The target is the MIF-like protein mif-3 of Caenorhabditis elegans: MPVIKVQTNVKKVSDGFEVRLAIHMAKVMKRPESQIFVSLDMNSRMTRGQLTDPLAVLDVTSSTVLTPILTEEYTVALCEFFSQELALDSDAVLINYRSLSPELIGFNGHILTENRPFISTDRARFIIGVLGIAFLAFLLQFLKYI

The starting antibody Fv, with heavy (HC) and light (LC) chains each numbered sequentially: VH: QVQLQESGPGLVKPSETLSLTCTVSGFSINIYSVHWVRQAPGKGLEWLGVIWGNGTKRYNTPFTSRLTISVDTSKNQFSLKLSSVTAADTAVYYCARQDLGYFDHWGQGTLVTVSS VL: EIVLTQSPDFQSVTPKEKVTITCRASQSIYNFLHWYQQKPDQSPKLLIKHATELVSGIPSRFSGSGSGTDFTLTINSLEAEDAATYYCQQSGDYPITFGQGTKLEIK

Modelled complex:
Amino acid sequence: MPVIKVQTNVKKVSDGFEVRLAIHMAKVMKRPESQIFVSLDMNSRMTRGQLTDPLAVLDVTSSTVLTPILTEEYTVALCEFFSQELALDSDAVLINYRSLSPELIGFNGHILTENRPFISTDRARFIIGVLGIAFLAFLLQFLKYI
Amino acid sequence: QVQLQESGPGLVKPSETLSLTCTVSGFSINIYSVHWVRQAPGKGLEWLGVIWGNGTKRYNTPFTSRLTISVDTSKNQFSLKLSSVTAADTAVYYCARQDLGYFDHWGQGTLVTVSS
Amino acid sequence: EIVLTQSPDFQSVTPKEKVTITCRASQSIYNFLHWYQQKPDQSPKLLIKHATELVSGIPSRFSGSGSGTDFTLTINSLEAEDAATYYCQQSGDYPITFGQGTKLEIK
Repeated sequence: MPVIKVQTNVKKVSDGFEVRLAIHMAKVMKRPESQIFVSLDMNSRMTRGQLTDPLAVLDVTSSTVLTPILTEEYTVALCEFFSQELALDSDAVLINYRSLSPELIGFNGHILTENRPFISTDRARFIIGVLGIAFLAFLLQFLKYI
Repeated sequence: QVQLQESGPGLVKPSETLSLTCTVSGFSINIYSVHWVRQAPGKGLEWLGVIWGNGTKRYNTPFTSRLTISVDTSKNQFSLKLSSVTAADTAVYYCARQDLGYFDHWGQGTLVTVSS
Repeated sequence: EIVLTQSPDFQSVTPKEKVTITCRASQSIYNFLHWYQQKPDQSPKLLIKHATELVSGIPSRFSGSGSGTDFTLTINSLEAEDAATYYCQQSGDYPITFGQGTKLEIK
């Protein structure tokens, strides 16, 4: 489950930036869009040394092993996105990568495991919806006896 | 469709510069990297270097003094120049697209012979 | 630099037999190991990605196993068309490296 946290002092970011970033990186990482979490913090006072020009700092966390080959690919793709969307040159974008073991990541009420099969968001929402309706129906029936 | 195609002269004289072009289509050169790999006749595969559409590049260490890889984004073309060639540089030269560490698409390859 | 050592360098095999080719990395590359088939005068063709993932369109008689430093390509019930040279390739670190190749012939 990749997480992309963005801090920037860019004052105006068009609506939908977070969704477009998630879609872009889903293609780059070969992950379903539903696995990509993005957050944007625009109210940051930021410098690079003495420079107060527009910039962005990213934290990218992944549940898979990150190699120099993968992080180079991700860095190029992220810098291209920020150039097109925020008009930032590549020297104004700093990216920190972290790899977390799946056991250190909780999602959908459970920790992740390396061997768990992925279910797409559409299928997961359908399955969860059906199970949730059945559980609620069961719970309501049970509460009638109490 | 993803396509890569190498082109250039098949014969180069010793001490001269080998110059090749890889023309690509069907993918974003701003996201995917293009690699150069060569194979001497009857020998294995040797990675030369990589370039992205933004001009970011890496060379394999033995080639850093002789190799130049570049990109022309307006033409979807990648170029390779290898200076001061010898007979040891005779090989089939491939360009290939990398996807998450593996090369899923390769050009046909072009044979370059270094001969006096 | 990560060295990949394949074994054997050459193997002559009877059709329908099982073939095993190994690739050993000089340091752990997790599952970042890929297998290619190359027939004479052709470009390499990707067979297996990330040690175990069969590429779409590749016959199911091909399989990959292993992780860390020891990897295996297996061909169950060899076909005549499988006569080729096989290469492993790592993507755990720069520079990208290939094994020396395993040439497979049909008896």

All structures and effects on binding are computed, not measured, and reflect how a prediction model judges the interface.

The first variant combines HC D99Q with LC Y30N. The aspartate forms a salt bridge with target K30, and the tyrosine rests against target V65. The result is a slight predicted gain, and this variant becomes the parent for further substitutions. Both new residues keep the same partners, though without the salt bridge, and LC Y94 gains a hydrogen bond to target E72. Neither substitution can yet be credited alone.

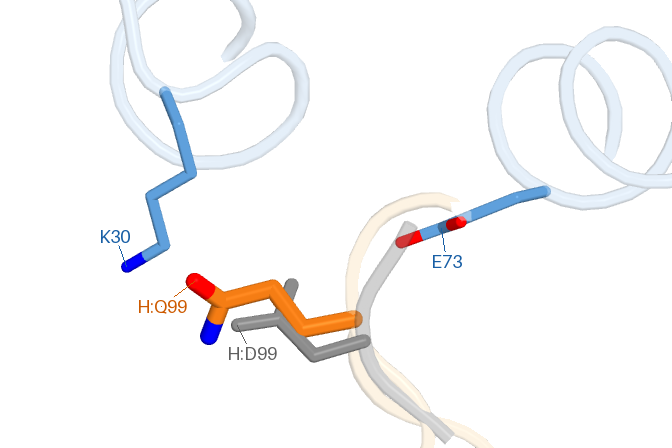
HC D99Q beside target K30 and E73, with the old side chain gray, the new one orange and target residues blue. These views use one predicted model apiece and draw its polar contacts as dashes; only those that persist from model to model count as bonds in the text.

HC N30K and HC L100Q come next. The asparagine touches target E80, while the leucine lies against target M29, K30 and L70 and bonds to E73 through its backbone. The pair is predicted to be harmless, and the parent stays. Glutamine preserves the leucine's contacts and adds a hydrogen bond to the target V28 backbone, but two hydrogen bonds lost elsewhere may offset the gains.

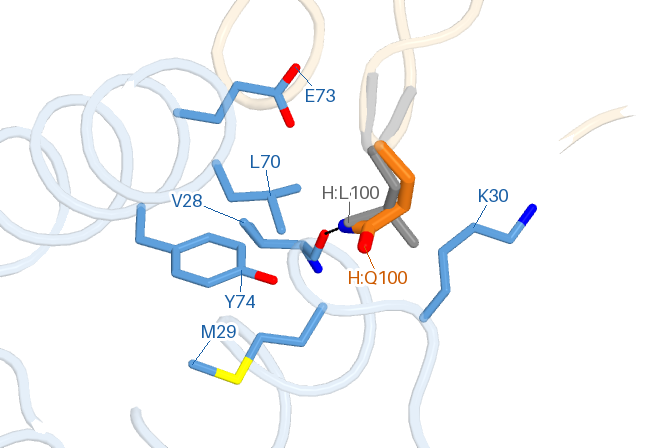
HC L100Q among target V28, M29, K30, L70, E73 and Y74.

HC N30K is then tried alone, again replacing the asparagine beside target E80. It ranks level with the parent and is not kept. The lysine now forms a salt bridge with E80, which may add little because pairing charges means stripping water from both.

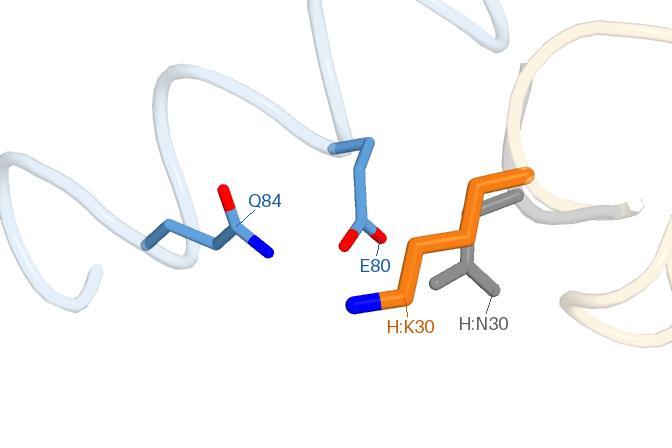
HC N30K near target E80 and Q84.

HC Q99D restores aspartate where glutamine leans on target K30. This is a probable predicted loss, so glutamine remains. The salt bridge returns, but the carboxylate also sits close to target E73. In this parent, repulsion between the acids may outweigh attraction to the lysine.

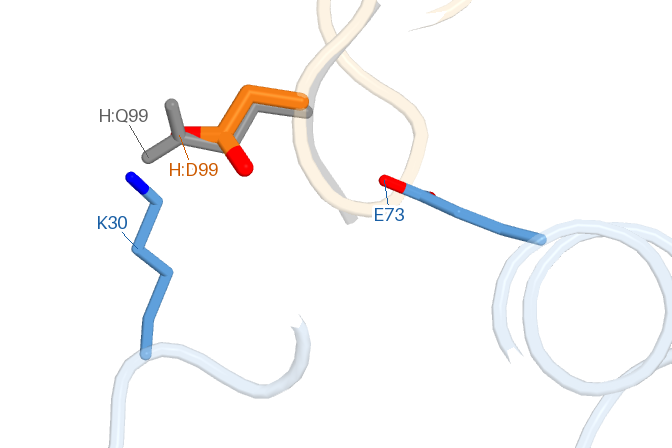
HC Q99D with target K30 and E73.

LC N30Y and LC G92F replace an asparagine touching target V65 and a glycine that grazes target T67, P68 and I69. The ranking hardly moves, and neither is retained. Tyrosine meets V65 and phenylalanine meets T67. Hydrogen bonds to target E73 and E80 appear, perhaps balanced by HC L100 losing its hold on target M29 and L70.

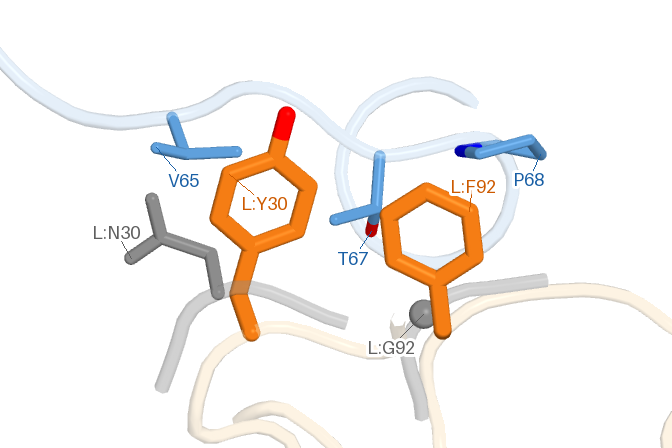
LC G92F and LC N30Y near target V65, T67 and P68.

HC W52F and HC L100K alter the tryptophan covering target E72 and V76 and the leucine against target M29, K30 and L70. The predicted loss is large, and the parent stands. The model cannot place this variant reliably, so contacts offer no explanation. Shrinking the ring and bringing a positive charge toward target K30 are both plausible costs.

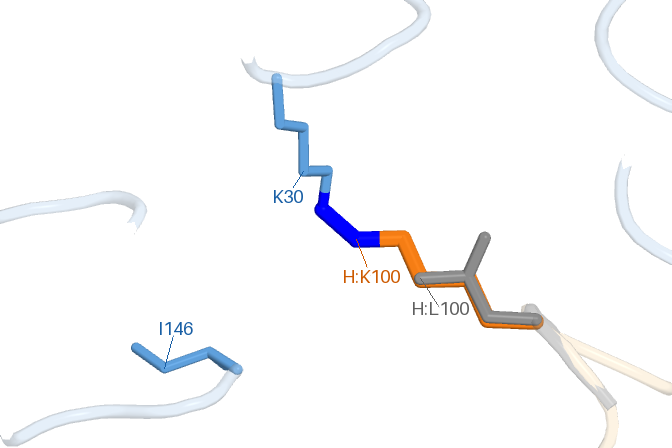
HC L100K with target K30 and I146, the old binder laid onto the new pose.

The next variant pairs HC Q98G with LC G92F. The glutamine only brushes target I69 and E73, and the LC glycine is similarly loose against target T67, P68 and I69. It ranks far higher and becomes the parent. LC F92 lies against T67 and hydrogen-bonds to it through its own backbone. HC G98 makes no lasting contact, but neighboring HC Q99 now bonds to the backbone of target K27 and V28. Glycine may let the loop settle better, since the phenylalanine brought no gain in its earlier pairing, although neither substitution is tested alone.

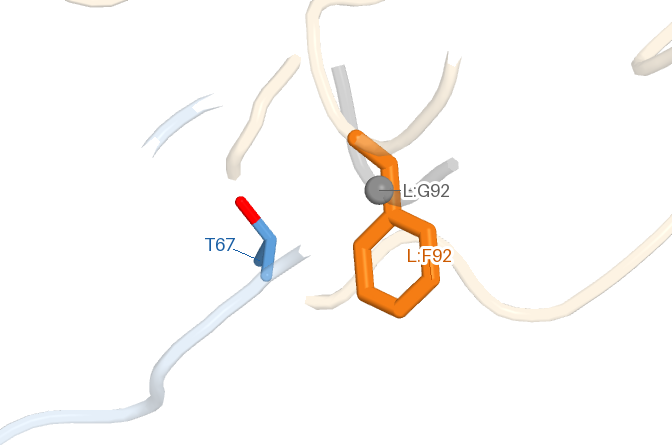
LC G92F beside target T67.

HC N30Y and LC F92Q change an asparagine now without a steady partner and the phenylalanine on target T67. No appreciable change is predicted, and the parent is kept. Tyrosine only skims target E80. Glutamine still touches T67 but lacks the backbone hydrogen bond, suggesting that both ring and bond are dispensable.

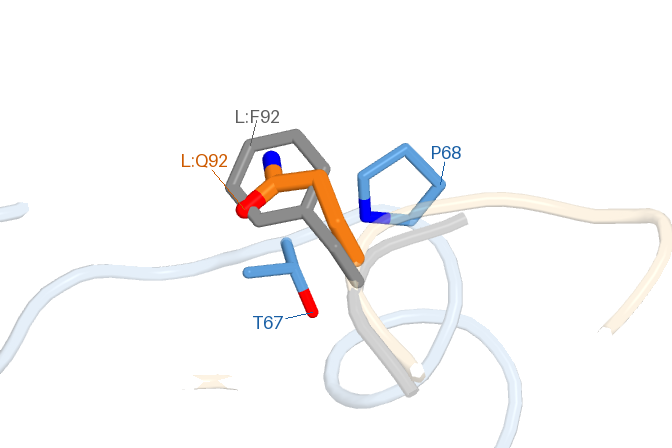
LC F92Q near target T67 and P68.

LC F92L alone puts an aliphatic side chain in place of that ring on target T67. It is predicted to be harmless but is not carried forward. Leucine also keeps the contact without the hydrogen bond, so this position appears to accept varied side chains that reach the threonine.

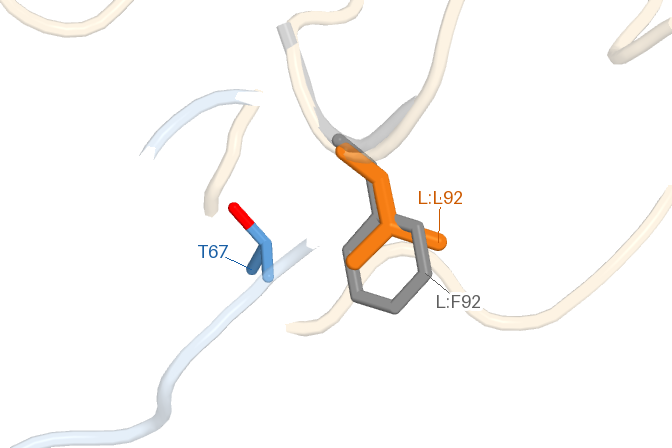
LC F92L beside target T67.

HC Q99E replaces the amide that hydrogen-bonds to target K30 and to the backbone of K27 and V28. It is predicted to be slightly helpful and enters the parent. Glutamate trades those bonds for a salt bridge with K30, while HC W52 gains a hydrogen bond to target E73. An acid may suit the position now because of its longer reach, or because the adjacent glycine lets the loop accommodate the charge.

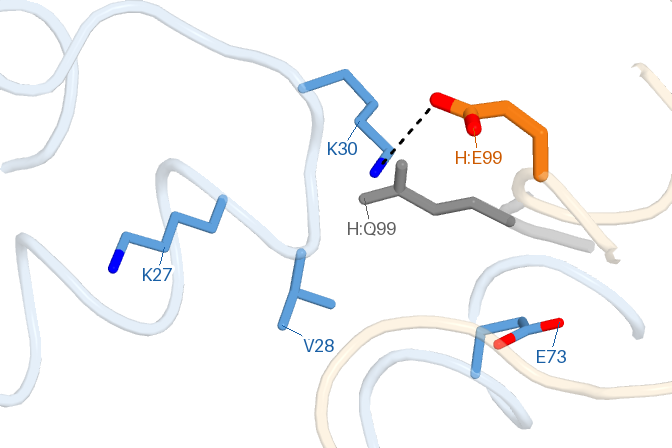
HC Q99E with target K27, V28, K30 and E73.

HC W52F and HC E99S change the tryptophan spanning target E72, E73 and V76 and the glutamate paired with target K30. This variant ranks lower and is set aside. Phenylalanine loses the E72 contact and cannot hydrogen-bond to E73, while serine offers K30 a hydrogen bond in place of a salt bridge. Either could contribute.

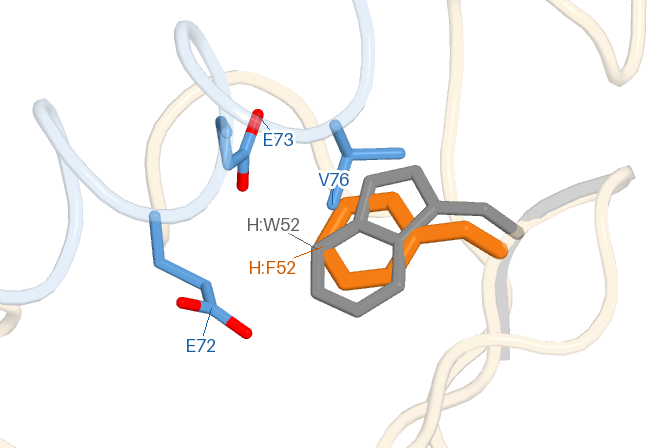
HC W52F near target E72, E73 and V76.

LC F32Y and LC S91I modify a ring seated on target V65, T67 and L70 and a serine that scarcely reaches target T67 and I69. Together they are predicted to be very harmful, and both are dropped. Tyrosine exchanges packing against V65 for a hydrogen bond to its backbone, and isoleucine gains no firm contact. Nearby, LC F92 loses its contact with target P68 and its backbone bond to I69, so the added bulk may displace its loop.

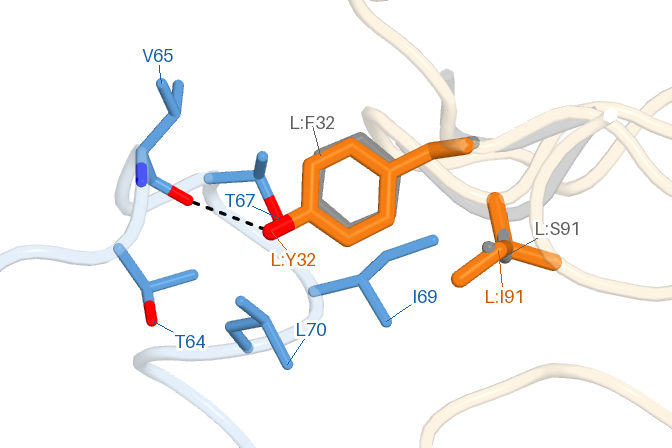
LC F32Y and LC S91I among target T64, V65, T67, I69 and L70.

HC T56I and HC E99D replace a threonine on target V76 and the glutamate bridging to target K30. The prediction is neutral, leaving the parent in place. Isoleucine keeps the V76 contact and aspartate keeps the salt bridge. With HC G98 present, the acid's length seems to matter little, though the two substitutions could mask each other.

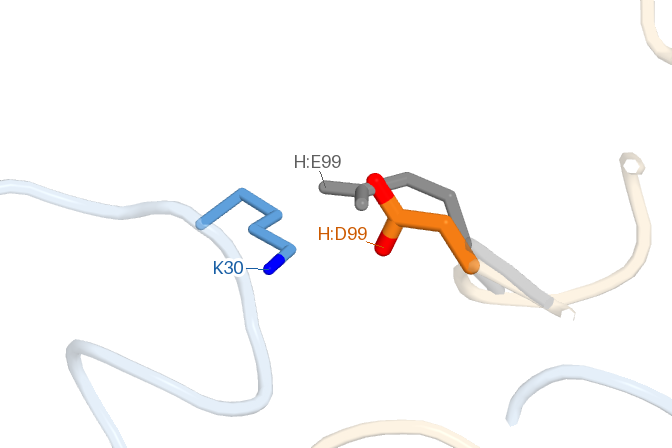
HC E99D beside target K30.

HC Y32N and HC G98L exchange a tyrosine in marginal contact with target K30 and a glycine with no steady partner. A predicted loss follows, and neither is adopted. Asparagine makes no lasting contact, while leucine reaches target E73. HC L100 shifts from target L70 toward M29 and K30, and HC N54 loses its hydrogen bond to target E80. This fits a preference for little bulk at HC 98, although removing the tyrosine may also count.

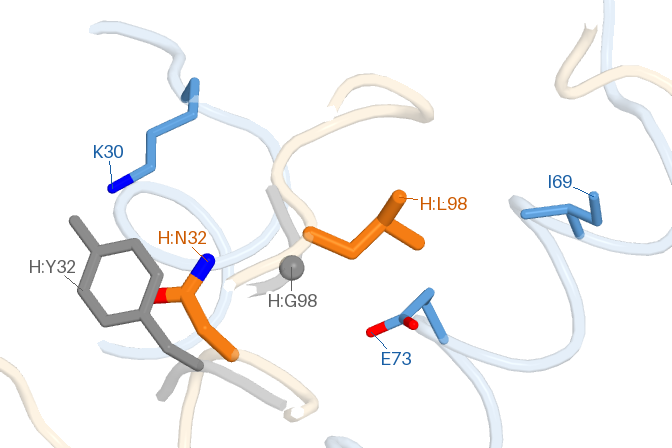
HC G98L and HC Y32N near target K30, I69 and E73.

HC W52F by itself changes the ring that covers target E72, E73 and V76 and hydrogen-bonds to E73. It ranks lower, so tryptophan stays. Phenylalanine again touches only E73 and V76, and HC N54 loses its bond to target E80. The indole's breadth and its NH donor probably both suit this acidic helix face.

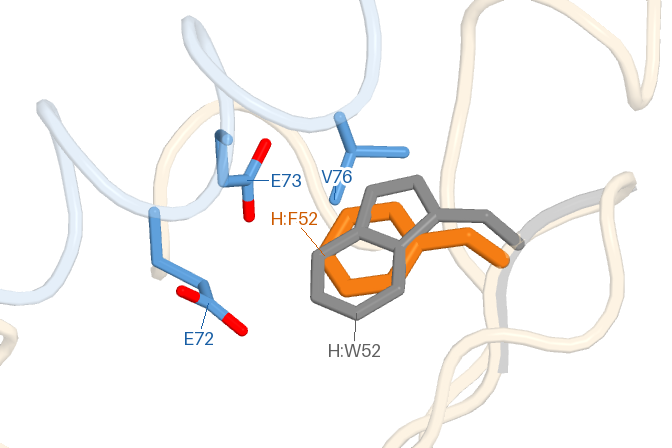
HC W52F with target E72, E73 and V76.

The best design carries HC Q98G, HC D99E, LC Y30N and LC G92F, and ranks far higher than the start, with a confidently predicted interface: VH: QVQLQESGPGLVKPSETLSLTCTVSGFSINIYSVHWVRQAPGKGLEWLGVIWGNGTKRYNTPFTSRLTISVDTSKNQFSLKLSSVTAADTAVYYCARGELGYFDHWGQGTLVTVSS VL: EIVLTQSPDFQSVTPKEKVTITCRASQSINNFLHWYQQKPDQSPKLLIKHATELVSGIPSRFSGSGSGTDFTLTINSLEAEDAATYYCQQSFDYPITFGQGTKLEIK

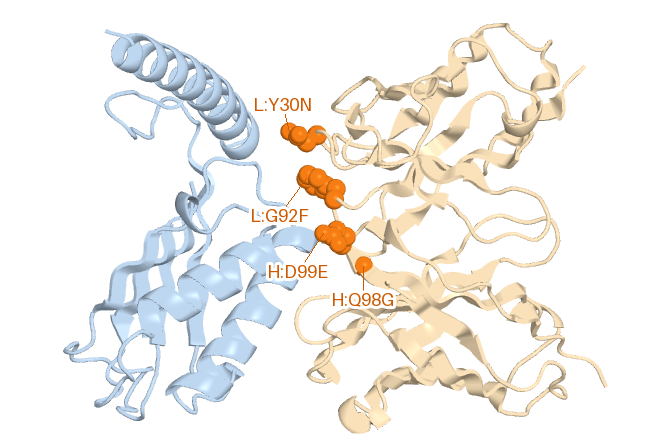
The final complex, target pale blue and binder pale orange, with side chains that differ from the start as orange spheres.

The predictions favor a binder that meets the target's acidic helix with tryptophan at HC 52, supported in the model by HC R58 pairing with target E72 and HC N54 bonding to target E80. They favor glycine at HC 98 beside an acid at HC 99 for target K30, with an uncharged residue such as leucine at HC 100. Across target V65 to L70, they favor phenylalanine at LC 32, a small residue at LC 91 and a side chain at LC 92 that reaches T67, whether phenylalanine, leucine or glutamine, while LC Y94 and I96 cover I69. Substitutions at HC 30 offer no predicted benefit. Phenylalanine at HC 52 is the clearest thing to avoid. Lysine at HC 100, bulk at HC 98 or LC 91, and tyrosine at LC 32 are also suspect, on the evidence of paired substitutions only.